Designing a nanobody against a LysR-type helix-turn-helix protein

The target is an HTH lysR-type domain-containing protein from Hyphomicrobiales: MDIRQLKYFVGVVEAGSFTKAASLLHVAQSALSLHVRQLEEGFGTQLLVRDRTGISVTASGSMSGRARF

The starting nanobody, numbered sequentially along its chain, is: EVQLVESGGGLVQAGGSLRLSCVASGINIGGDLLAWYRQPPGNERDWVATIYLSLELVADSVKGRFTVSRDNAKNTLYLQMNSLEPEDTATYYCWDAKYEIWGQGTLVTVSS

All structures and binding effects described here are computed predictions, and none has been measured.

Problem: What does V58Y do in the binder's CDR2?

Solution: Affinity is expected to stay about the same, so the starting design remains the incumbent. Tyrosine loses valine's packing on target S64 but keeps the backbone hydrogen bonds to target M63 and G65, which need no particular side chain. Binder E56 adds a hydrogen bond to target S62.

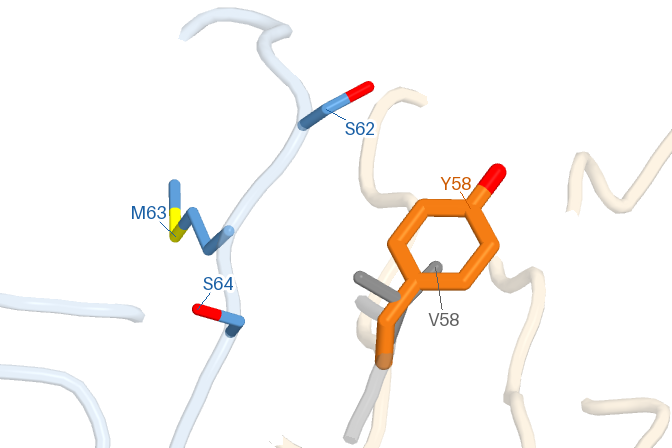
V58Y, with the old side chain in gray, the new in orange, and target S62, M63 and S64 in blue. Each close-up shows one of several predicted models, with close polar atoms joined by dashes; the description keeps to bonds found in a majority of the models.

Problem: How does L57M, also in CDR2, fare?

Solution: It is computed to be neutral and is not kept. Methionine, hydrophobic like leucine, still lies against target F43 and L47, though it loses target M63.

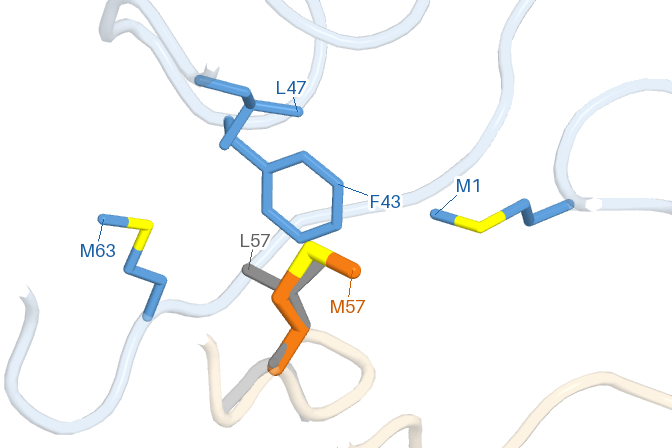
L57M beside target M1, F43, L47 and M63.

Problem: What comes of pairing E56L in CDR2 with A97L in CDR3?

Solution: The pair is expected to enhance affinity, and this design becomes the incumbent. Alanine only grazes target K7, whereas leucine rests on L6, K7 and V10, plausibly covering more of a largely hydrophobic helix face. Binder position 56 trades a backbone hydrogen bond with target M63 for one with S60. Binder L33 moves from target L6 to F9, and binder Y37 loses its contacts. Neither mutation can be credited alone.

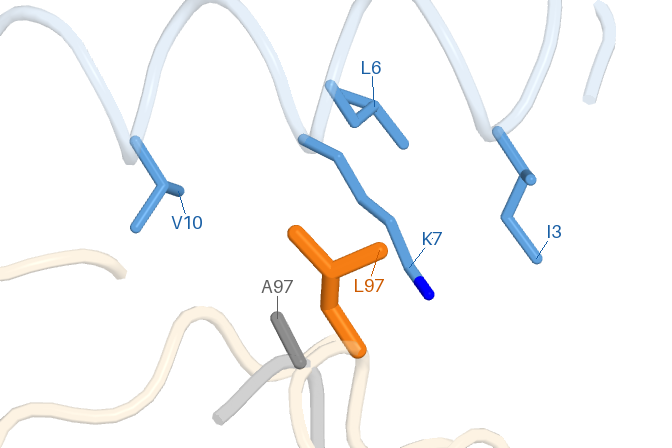
A97L with target I3, L6, K7 and V10.

Problem: What happens with Y52I in CDR2 plus L97F in CDR3?

Solution: This design is computed to be strongly unfavorable. In the incumbent, binder Y52 covers target F9, V10, V13 and V57, and binder L97 lies along the same target helix. The variant cannot be placed reliably on the target, so there are no new contacts to explain the loss.

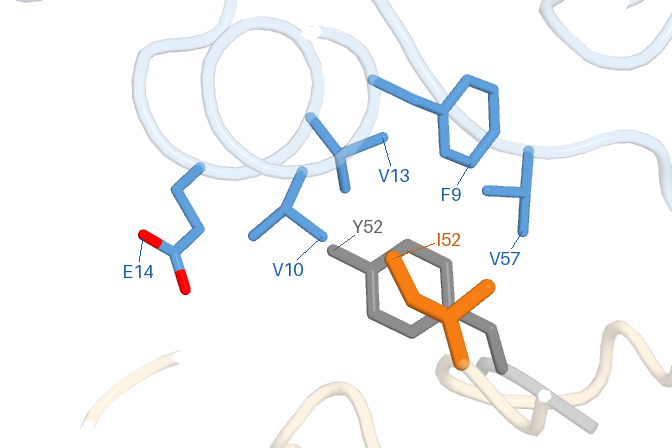
Y52I with target F9, V10, V13, E14 and V57.

Problem: What is the effect of T50V in CDR2?

Solution: The mutation is computed to be favorable and joins the incumbent. Threonine has no stable contact, while valine nestles against target M1 and F43. Exchanging a hydroxyl for a methyl at nearly constant size probably suits these nonpolar neighbors. Binder Y37 also gains packing on target M1, while binder L53 leaves target V57.

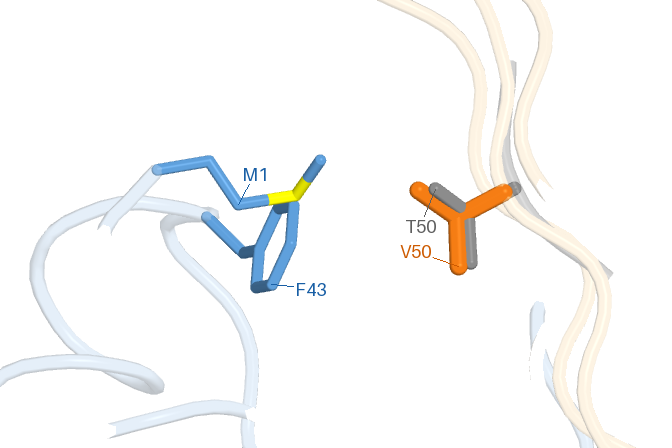
T50V beside target M1 and F43.

Problem: How do N28E in CDR1 and S54G in CDR2 perform together?

Solution: They are expected to reduce affinity and are set aside. Binder position 28 has no lasting contact either way. The incumbent's S54 now hydrogen-bonds to the backbone of target V57 and touches A59, and glycine exchanges these contacts for a backbone bond with target S60. Losing serine is the likelier cause, though this design does not isolate it.

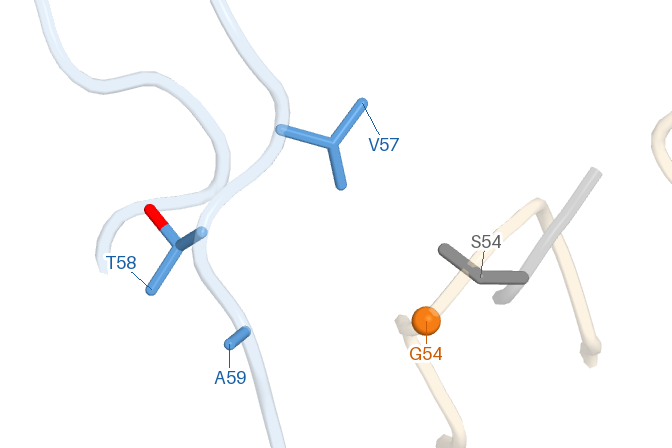
S54G near target V57, T58 and A59.

Problem: What does V58Y do in the current incumbent?

Solution: Again, essentially no change in affinity is expected, and valine stays. Neither residue now engages the target consistently. Binder L53 and L57 pick up contacts with target V57 and L47, respectively, without a predicted benefit.

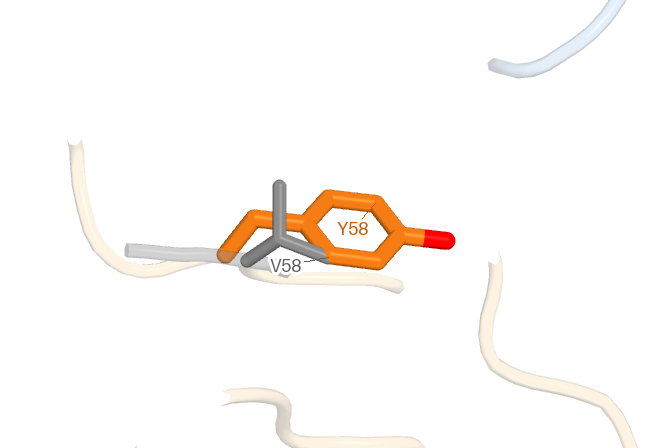
V58Y, with no target residue near enough to be drawn.

Problem: What follows from L57R in CDR2 with L97Y in CDR3?

Solution: Together they are expected to reduce affinity sharply. The two leucines supply nonpolar contacts, position 57 with target F43 and position 97 with target L6, K7 and V10. A charged arginine and a bulky tyrosine may fit these surfaces poorly, but no dependable bound arrangement emerges to confirm this.

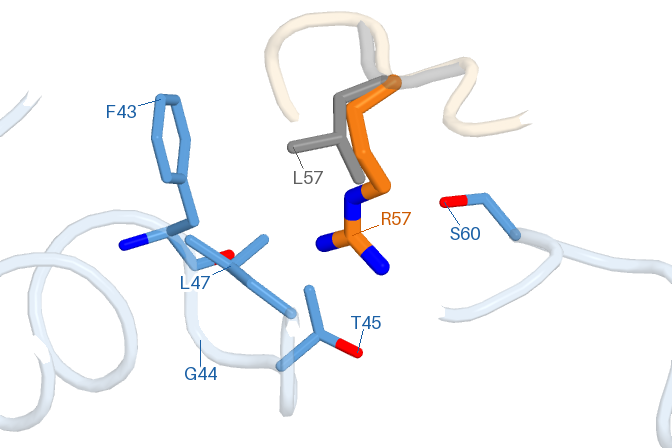
L57R laid onto the earlier design's pose, with target F43, G44, T45, L47 and S60.

Problem: How does the design respond to Y52H in CDR2?

Solution: The change is computed to be highly unfavorable. Histidine keeps target F9 and V13 but loses V10 and V57. Its smaller, more polar ring apparently cannot span the hydrophobic patch that tyrosine covers between the target's helix and strand.

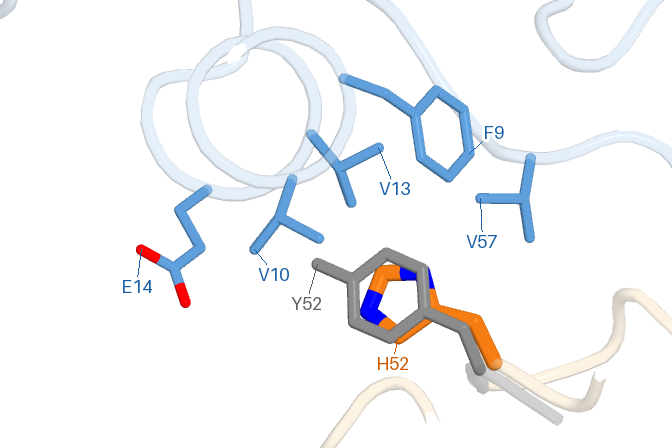
Y52H among target F9, V10, V13, E14 and V57.

Problem: What about L57F in CDR2 combined with L97M in CDR3?

Solution: A large reduction in affinity is expected. Phenylalanine reaches target L47 and M63 as well as F43, and methionine touches the same residues as the leucine it replaces. However, the binder shifts, and its L33, Y37 and V50 lose target F9, M1 and F43, respectively, while other contacts form. The shift may outweigh the local gains, but the contacts do not show which mutation is responsible.

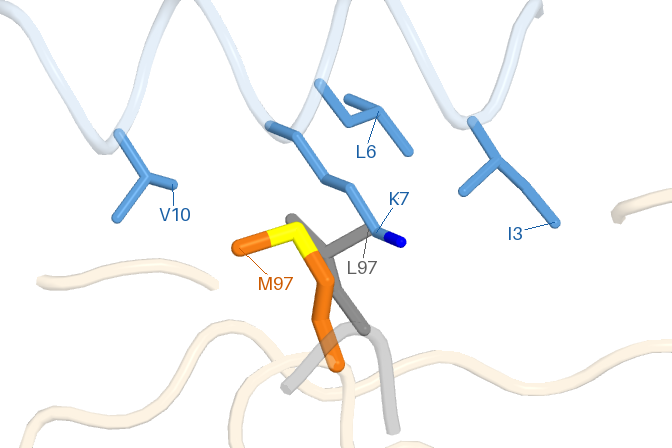
L97M with target I3, L6, K7 and V10.

Problem: What does S54P do in CDR2?

Solution: Proline is computed to be unfavorable. It sits against target V57 and A59, but with neither a hydroxyl nor a backbone NH, it cannot donate the hydrogen bond that serine gives to the backbone of target V57. That loss probably contributes, as may proline's rigidity.

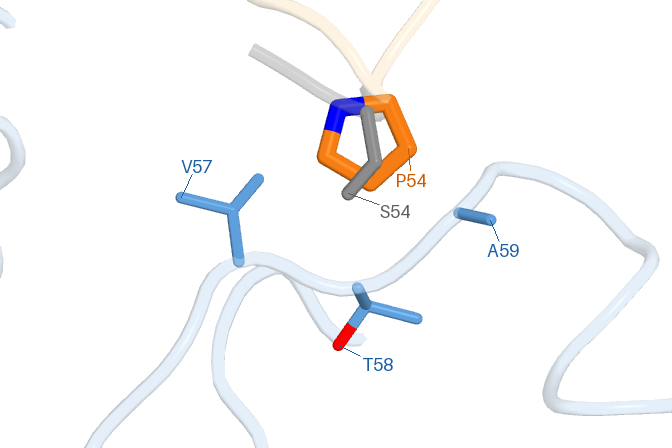
S54P beside target V57, T58 and A59.

Problem: How does L97W in CDR3 compare with the incumbent?

Solution: Tryptophan is expected to reduce affinity greatly. It retains target K7 and V10 and extends to E14, but gives up L6. Binder L33 and L53 gain contacts, while binder Y37 loses target M1. The large ring seems to fit this helix face less well than leucine does.

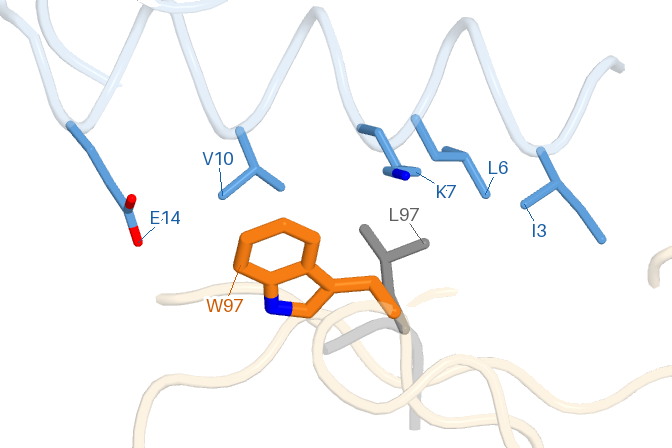
L97W with target I3, L6, K7, V10 and E14.

Problem: What results from A35I in CDR1 together with L97K in CDR3?

Solution: The combination is computed to be very unfavorable, and its position on the target is uncertain. Binder A35 has no regular target contact, so isoleucine might crowd its neighbors, while lysine brings a positive charge to where leucine meets target L6, K7 and V10. Either could be the cause.

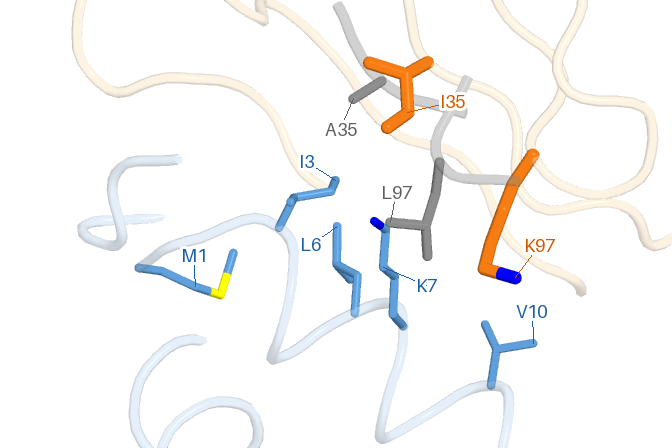
L97K and A35I with target M1, I3, L6, K7 and V10.

Problem: What is the effect of G31K in CDR1?

Solution: It is computed to be about neutral, and the incumbent stands. Neither glycine nor lysine makes a persistent contact with the target, which probably explains the tolerance.

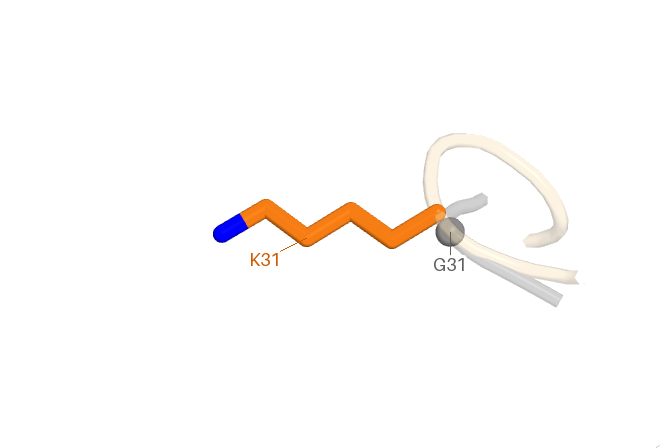
G31K, with no target residue within drawing distance.

Problem: How do V50T and S54V, both in CDR2, fare?

Solution: This design is expected to reduce affinity substantially. Returning to threonine removes the packing on target M1 and F43, and binder Y37 also loses M1. Valine at binder position 54 only brushes target V57, without serine's hydrogen bond. Earlier single mutations at these positions suggest that both changes contribute.

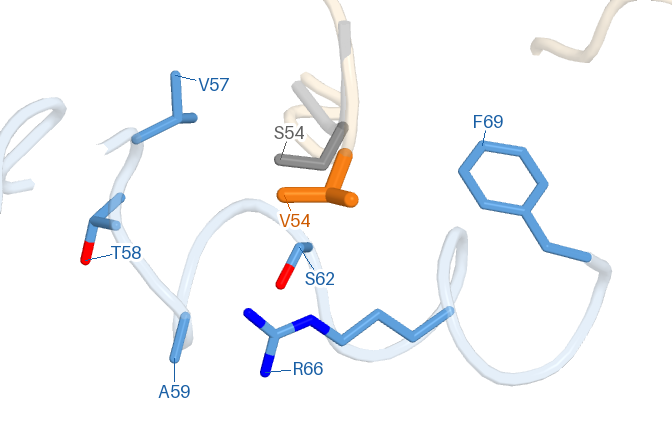
S54V with target V57, T58, A59, S62, R66 and F69.

Problem: What happens when CDR2 carries Y52V and S54R?

Solution: The pair is computed to be strongly unfavorable. Arginine hydrogen-bonds to the backbone of target V57 and T58, but valine keeps only target F9 from tyrosine's patch. The binder shifts, and its L33 exchanges target F9 and V10 for L6. Given the result for Y52H, losing tyrosine is the more probable cause.

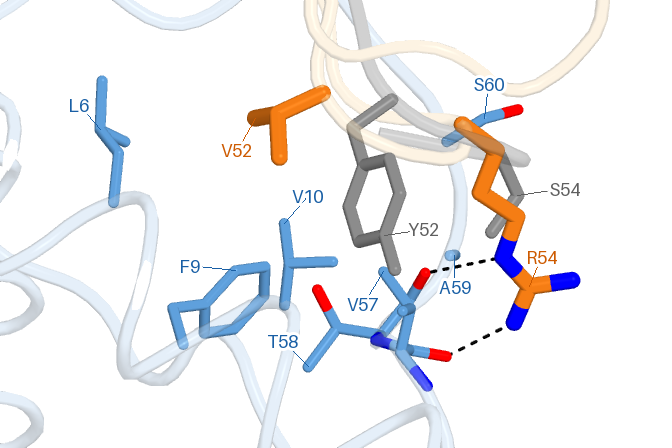
S54R and Y52V with target L6, F9, V10, V57, T58, A59 and S60.

The best design overall carries T50V, E56L and A97L. Together they are expected to enhance affinity greatly over the start, with moderate confidence in the modelled interface. Its sequence is: EVQLVESGGGLVQAGGSLRLSCVASGINIGGDLLAWYRQPPGNERDWVAVIYLSLLLVADSVKGRFTVSRDNAKNTLYLQMNSLEPEDTATYYCWDLKYEIWGQGTLVTVSS

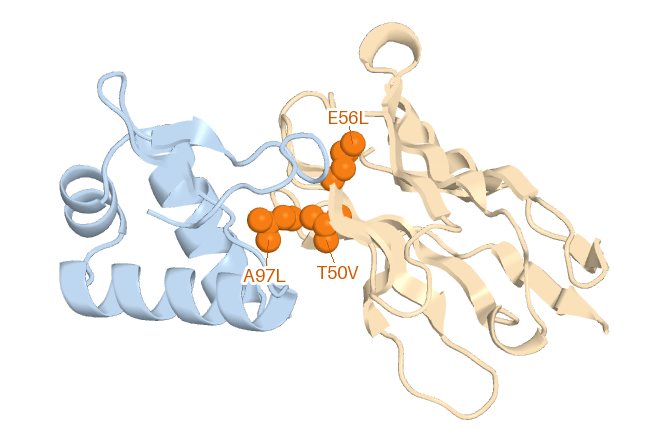
The final complex, with the target in pale blue, the binder in pale orange, and side chains that differ from the start as orange spheres.

The predictions favor a binder that covers this target's hydrophobic surfaces with side chains of closely matched size. Along the target helix from I3 to V13, the interface rests on binder L33, Y52, W95 and L97, with binder E100 forming a salt bridge to target K7. Position 52 does best with tyrosine, which also reaches target V57, and position 97 with leucine. Around target M1 and F43, nonpolar packing comes from binder Y37, W47, V50 and L57, with valine preferred over threonine at 50. Binder L55 covers target F9, L47 and V57, and position 54 favors serine, a small hydrogen-bond donor to the target backbone.

The predictions argue against smaller residues at binder position 52, proline at 54 and tryptophan at 97. Other replacements for L97 also fare badly, although only alongside second mutations. The changes tried at binder positions 31 and 58 offer little, and added contacts are no assurance of better predicted affinity, especially when the binder shifts.